# Reshaping a nanobody against a UPF0033 domain protein

The target is a UPF0033 domain-containing protein from Alphaproteobacteria: MLGYPSKLDAEQLDLDLKGLKCPITILQTKKVLREMNVGELVKVQATDPATVRDFKLLCKTGGHKLLSSSDLDGVFTFVIKKGE

The starting binder is a 126-residue nanobody: QVQLQESGGGLVQAGGSLTLSCAVSGLSFSRYMMGWFRQAPGKEREFVAAIIKILGITYYTDSVKGRFTISRDNAKNTVFLQMNSLKPEDTAVYYCAAGGYLTLNGDIRASQFKYWGQGTQVTVSS

Here is the predicted structure of the unmutated complex.
């Protein structure tokens, strides 16, 4: 399955964790990352402020890349690239 | 191309059972949210059931809890909706849907699903 990446093969997953708190936020993000192939992206939305530090640590310890982290009106958005 | 094709609809008497199937192609199947929606004449498309297999999560609208079961067979790329104890108000066109929007907060909306089937008619007579 090579060639132009279809939206299906390279499609960014969205993980909506708004309203949820630690540890559910980090645990469910780990489950999603485990099922992803290396190089795939997931966009995570959360409202728990602890996710800012927790997702940085998750990516560092799990070998994933945190490509972006933003805060808009109390909704934190993270884009994570699955690492090795 | 993503393609979703529903089957299994038909006419059934109240109290009866029916199994809907949705054949899925073109998706990396196991990680996507799959769902069923339905639309009765003159009404908006409403959520029925959804499954996020990798998270072990299923959702059901209140009116179908205990009567309907969503499941999936990743080896056959098929999603099922088992409908038991059917009522006339379950009469609708049922749509299979898929999306990469994985929600854990329970607010399941049609806008979260990018891909849709053509629908299969379910008619429950009294």
């Amino acid at each position: 399955m090579l060639g132009y990446p279809s939206k299906l093969d390279a499609e960014q997953l969205d993980l909506d964790l708004k309203g949820l708190k630690c540890p559910i936020t980090i645990l469910q993000t780990k489950k999603v990352l485990r099922e992803m192939n290396v190089g795939e992206l997931v966009k995570v939305q959360a409202t728990d402020p602890a996710t800012v530090r927790d997702f940085k640590l998750l990516c560092k310890t799990g070998g994933h890349k945190l490509l972006s982290s933003s805060d808009l009106d109390g909704v934190f958005t993270f884009v994570i690239k699955k690492g090795e | 191309q993503v393609q979703l094709q529903e089957s299994g609809g038909g006419l059934v008497q109240a109290g009866g059972s029916l199994t809907l199937s949705c054949a899925v192609s073109g998706l990396s199947f196991s990680r996507y949210m799959m769902g069923w929606f339905r639309q009765a004449p003159g009404k908006e498309r409403e959520f029925v059931a959804a499954i996020i297999k990798i998270l072990g999560i299923t959702y059901y609208t209140d009116s179908v809890k205990g009567r309907f079961t969503i499941s999936r067979d990743n080896a056959k790329n098929t999603v099922f909706l088992q409908m038991n104890s059917l009522k006339p108000e379950d009469t609708a066109v049922y749509y299979c849907a898929a999306g990469g929007y994985l929600t854990l907060n329970g607010d399941i909306r049609a806008s979260q699903f990018k891909y849709w089937g053509q629908g299969t008619q379910v008619t429950v007579s009294s």

The site centers on a target strand running from D14 to D16, with loop residues such as E11, L13 and K18 on either side and a nearby helix carrying Q28, K31, V32 and E35. The nanobody's CDR3 loop hydrogen-bonds along the strand, CDR2 meets the helix, and CDR1 reaches target L13 and E40.

All structures and outcomes here are computed, not measured. Numbering is sequential along each chain, not by an antibody scheme. Substitutions are always in the nanobody, and each design is built on, and compared with, the best design so far.

1. Is the R31K, Y101K, T103V, L104D variant worth pursuing for binding? R31 in CDR1 forms a salt bridge with target E40. In CDR3, Y101, T103 and L104 all meet target D16, and L104 also rests on target L17 and L20. Prediction: no, it binds far worse. No reliable complex emerges. An aspartate among leucines is plausibly costly, but no substitution is isolated.

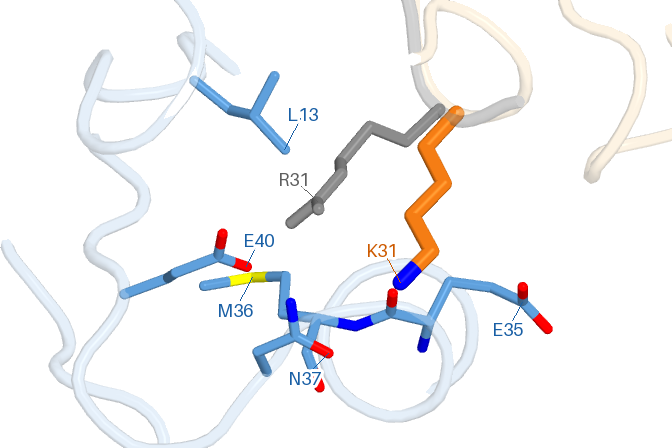
R31K overlaid on the starting pose near target L13, E35 and E40, with the old side chain gray, the new one orange and target residues blue. The close-ups each come from a single predicted structure, whose polar contacts are dashed; some don't hold up in repeat predictions, and the text doesn't count them.

2. Tighter or looser binding after R31W, Y101R, L104S and Y115G? Besides the contacts of R31, Y101 and L104, this involves CDR3's Y115, which hydrogen-bonds to target E11. Prediction: far looser. The nanobody finds no dependable placement, perhaps because it gives up a salt bridge and hydrophobic packing together.

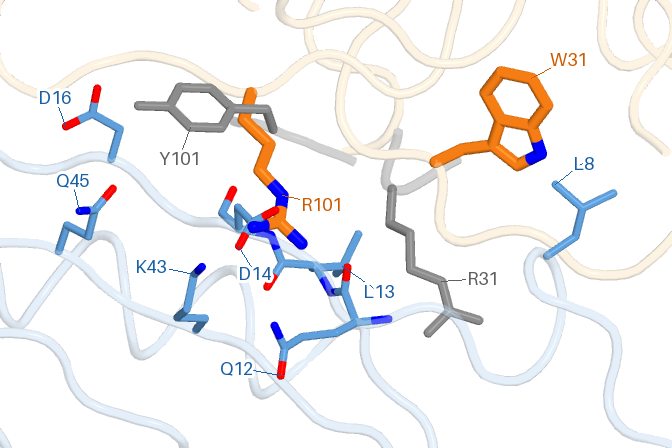
R31W and Y101R overlaid on the starting pose near target L13, D14 and D16.

3. Do L55F, G56D, G100R and T103I increase binding, decrease it or leave it unchanged? In CDR2, L55 lies against target Q28 and K31, while G56 has no lasting partner. G100 in CDR3 bonds to the target D14 backbone, and T103 grazes target D16. Prediction: binding decreases. F55 adds target L15 and V32, and R100 pairs with target E11. However, Y101 loses target D16 and CDR1's Y32 loses target L13, which may outweigh the gains.

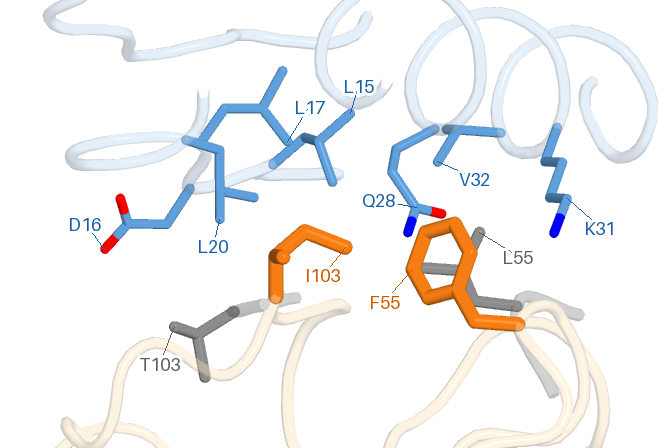
L55F and T103I beside target L15, D16, Q28, K31 and V32.

4. Do R31H, L102F, N105Y and K114E make a stronger binder, a weaker one or neither? R31 pairs with target E40. In CDR3, L102 bonds backbone to backbone with target D14 and D16, N105 hydrogen-bonds to D16, and K114 brushes target E11. Prediction: a much weaker binder. The complex is too uncertain to read, though removing positive charge near target acids could contribute.

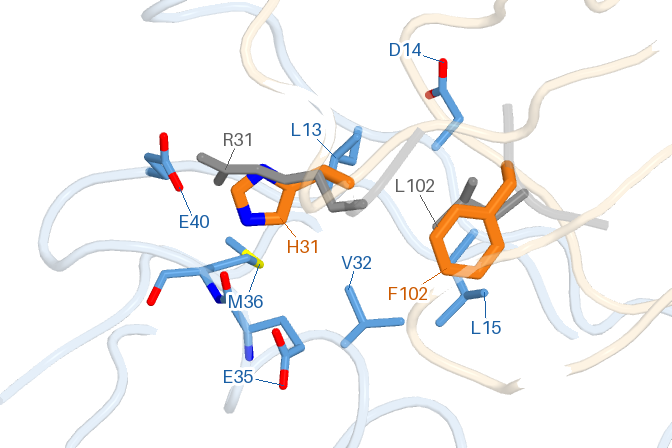
R31H and L102F overlaid on the starting pose near target L13, L15 and E40.

5. Is binding enhanced by G100I and Y101R? G100 offers only its backbone to target D14, while Y101 lies over target D14 and D16. Prediction: yes, greatly enhanced. I100 settles against target E11 and L13, and R101 stays over the aspartates. K114 gains a salt bridge to target E11, and N105 bonds to the target K18 backbone. Added packing and a positive charge beside acids probably help, despite the like charge of K18 nearby. Both substitutions carry forward.

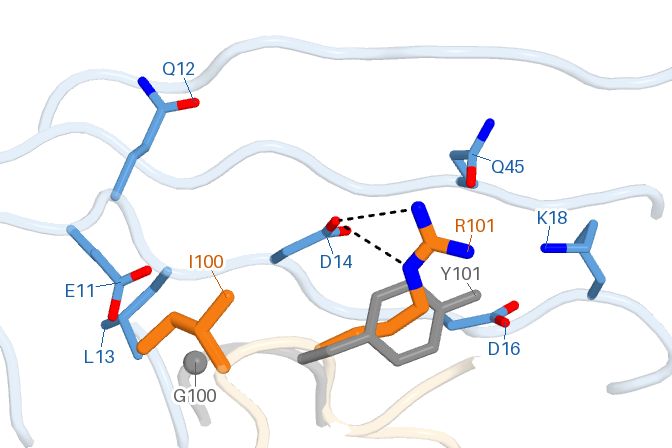
G100I and Y101R beside target E11, L13, D14, D16 and K18.

6. If the best design so far acquires S28K, I100F and N105D, which way does binding move? S28 in CDR1 is free of steady contacts, I100 meets target E11 and L13, and N105 bonds to the target K18 backbone. Prediction: sharply downward, most likely. F100 keeps its packing and K28 grazes target N37, but D105 disengages and L104 loses its backbone bond to target D16. An acid may be unwelcome so near that aspartate.

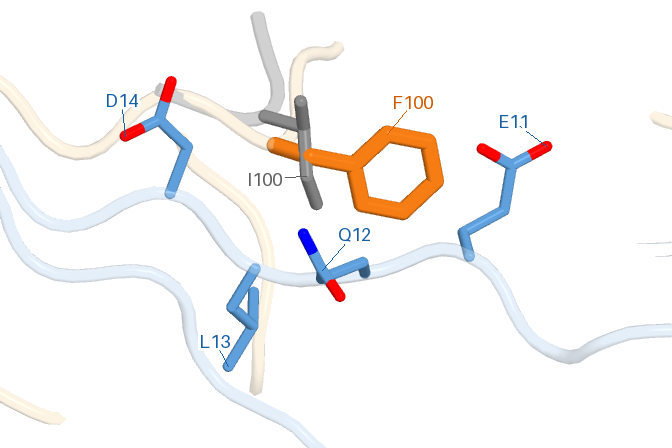
I100F beside target E11, L13 and D14.

7. Is the K53S, L55V variant worth pursuing? Both sit in CDR2, where K53 has no regular partner and L55 now rests on target K31 and V32. Prediction: not for binding, which is about unchanged. V55 keeps only K31, suggesting some tolerance for a smaller side chain here. Neither substitution is kept.

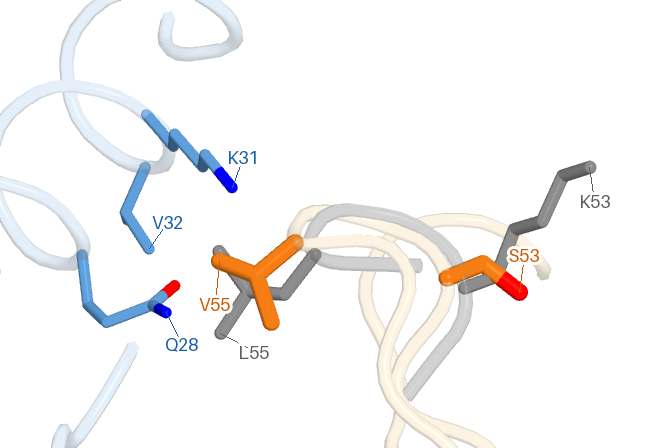
L55V and K53S with target Q28, K31 and V32.

8. Tighter or looser after I54V and R101W? I54 in CDR2 sits against target V32 and E35, and R101 covers target D14 and D16. Prediction: much looser. No trustworthy pose results. Reduced helix packing or the lost positive charge could each be responsible.

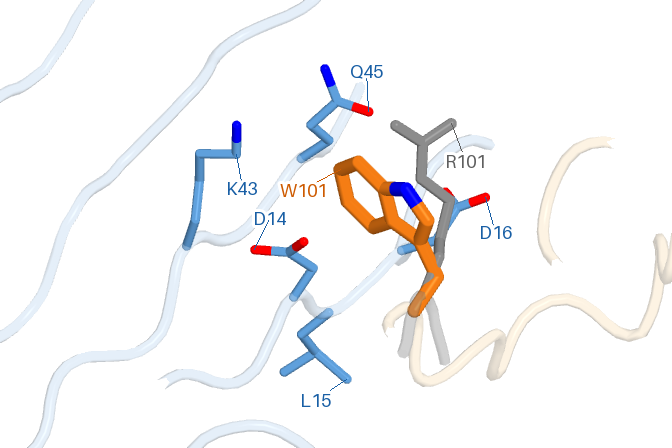
R101W beside target D14, D16, K43 and Q45.

9. How would you classify the effect of G26I, T103K, L104Y and K114Y on binding? G26 in CDR1 makes no steady contact, T103 skims target D16, L104 nestles among target L15, L20 and Q28, and K114 pairs with target E11. Prediction: strongly decreased. The docking becomes uncertain. Tyrosine may fit the leucine's niche poorly, but the other changes cloud that reading.

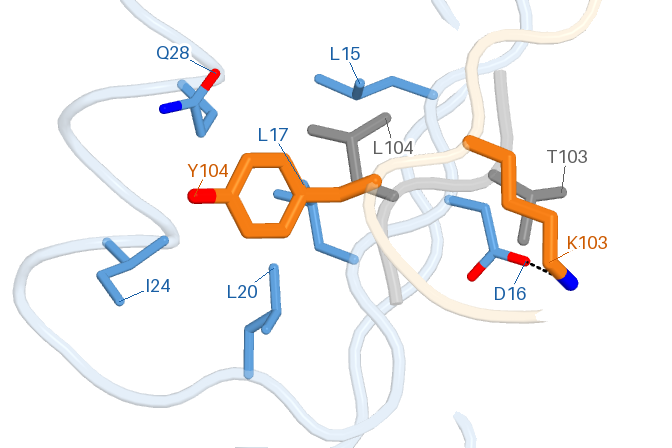
L104Y and T103K beside target L15, D16, L20 and Q28.

10. Which bin suits R31K with L102F: stronger, weaker or no change? R31 touches target L13, bonds to the target E35 backbone and pairs with target E40. L102 holds the strand through its backbone. Prediction: a far weaker binder. F102 keeps those bonds and adds packing on target L13 and L15, while K31 retains only the salt bridge. Losing arginine's broader contacts seems the likelier cause.

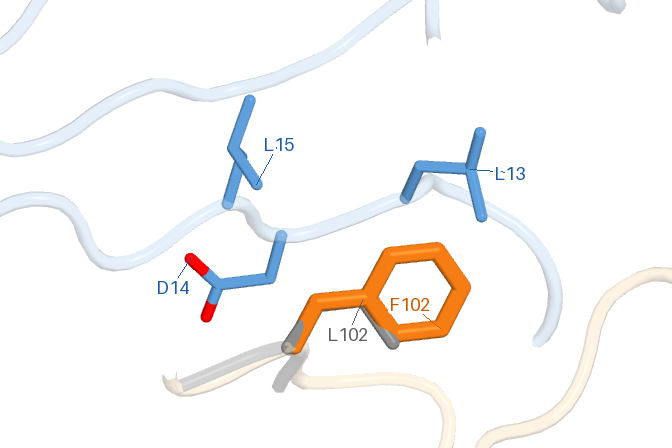
L102F beside target L13, D14 and L15.

11. Do K53S, G56D and I100R enhance binding? K53 and G56 have no stable target partners, and I100 leans on target E11 and L13. Prediction: yes, enhanced. R100 only brushes target Q12 and D14, and I54 gains target L13, while Y32, K114 and Y115 lose their bonds to target E11. These contacts do not explain the gain. All three substitutions carry forward.

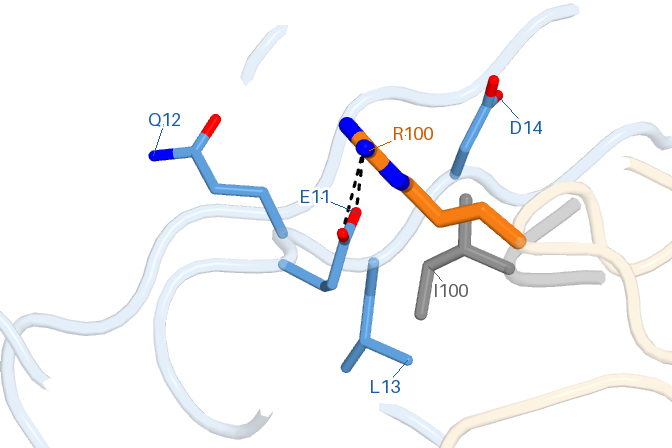
I100R beside target E11, Q12, L13 and D14.

12. Where would R100V and L102G move binding? R100 lightly touches target Q12 and D14, and L102 now adds packing on target L15 to its backbone bonds. Prediction: steeply downward, most likely. No convincing complex forms. Glycine removes the packing side chain and may loosen the segment that pairs with the strand.

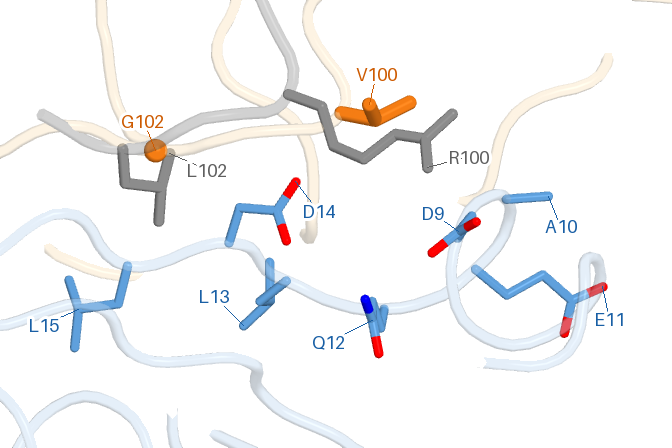
R100V and L102G beside target Q12, L13, D14 and L15.

13. Is the R100M, R101K, L102S, T103I variant worth pursuing? This stretch follows the target strand: R100 grazes D14, R101 forms a salt bridge with it, L102 rests on L15, and T103 skims D16. Prediction: no, it binds far worse. The backbone bonds at 102 survive, K101 bonds to target Q45 and I103 meets target D16, but the salt bridge and L15 packing disappear. Backbone pairing alone seems insufficient.

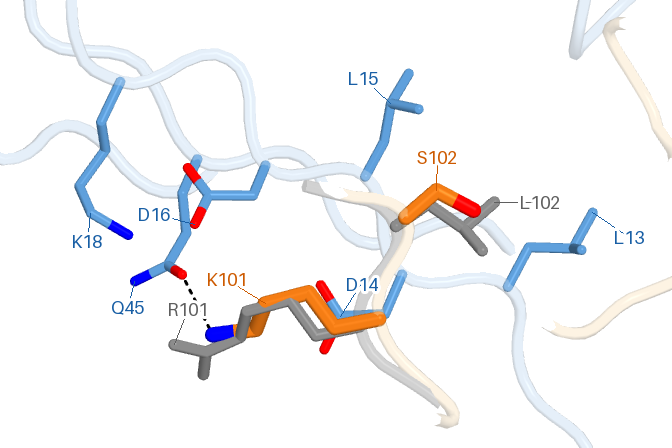
R101K and L102S beside target D14, L15, D16 and Q45.

14. Tighter or looser after F29I, G99T, L102F and Q112D? F29 in CDR1 and G99 and Q112 in CDR3 lack steady contacts, while L102 pairs with the strand and touches target L15. Prediction: tighter. F102 spans target L13 and L15, R100 gains L13 and the target D14 backbone, and Y32 regains target E11. The ring plausibly covers the leucines better, here with R31 intact, though the other substitutions may act indirectly. All four carry forward.

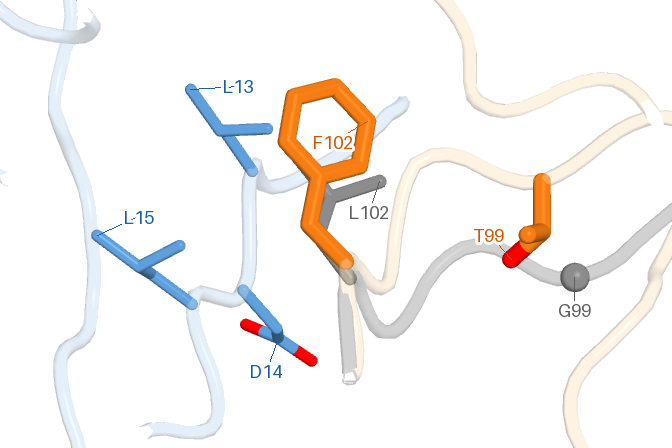
L102F and G99T beside target L13, D14 and L15.

15. Is binding increased, decreased or unchanged by Y32K, I54L, F102W and L104V? Y32 bonds to target E11, I54 meets target V32 and E35, F102 covers target L13 and L15, and L104 touches target L15, L17 and Q28. Prediction: greatly decreased. W102 reaches target V32, but K32 disengages, L54 loses V32, and V104 trades target L15 for L20. The salt bridges of R100 and K114 also vanish, so the cost may be widely shared.

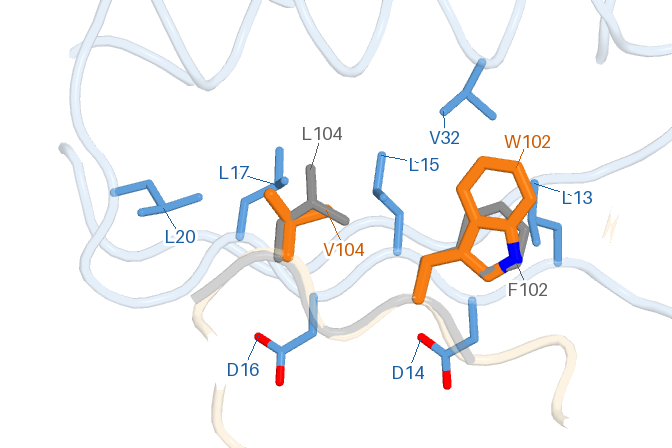
L104V and F102W beside target L13, L15, L17, L20 and V32.

16. Do Y32G and L104F give a stronger binder, a weaker one or no change? Y32 engages target E11, and L104 combines hydrophobic packing with a backbone bond to target D16. Prediction: a much weaker binder. G32 loses E11, and F104 reaches target L20 but gives up the backbone bond. R100 also loses target E40. The larger ring may displace the loop, although removing the tyrosine could matter as much.

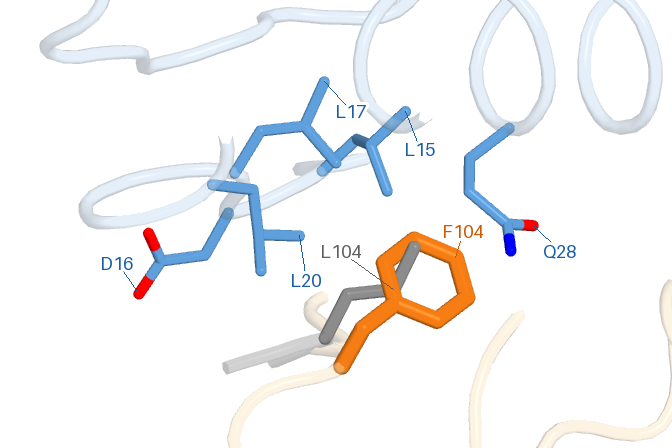
L104F beside target L15, D16, L17, L20 and Q28.

The best overall is design 14, predicted to bind far better than the start. It carries F29I, K53S, G56D, G99T, G100R, Y101R, L102F and Q112D: QVQLQESGGGLVQAGGSLTLSCAVSGLSISRYMMGWFRQAPGKEREFVAAIISILDITYYTDSVKGRFTISRDNAKNTVFLQMNSLKPEDTAVYYCAATRRFTLNGDIRASDFKYWGQGTQVTVSS

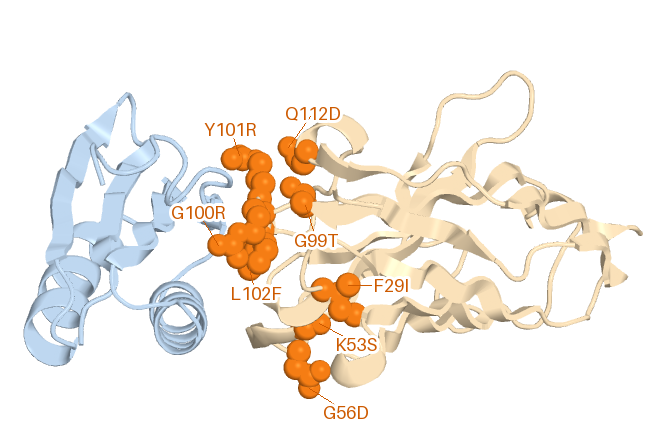
The final complex, with the target pale blue, the nanobody pale orange and side chains that differ from the start as orange spheres.

What does this target want? The predictions favor a CDR3 that pairs its backbone with target D14 and D16 through positions 100, 102 and 104. Hydrophobic side chains support that pairing: F102 over target L13 and L15, and L104 against target L15 and L17. N105 bonds to the target K18 backbone, while I54 and L55 cover the helix around target V32.

Around this core, the predictions favor positive and hydrogen-bonding side chains facing the target's acids: R101 for D14 and D16, R31 and R100 for E40, and Y32, K114 and Y115 for E11.

They disfavor glycine or serine at 102 and replacing R31, Y32, I54, R101, L104 or N105, even with close relatives where those were tried. Every design combines substitutions, so these preferences are inferences, best supported at R31 and L104, where varied replacements all accompany large predicted losses.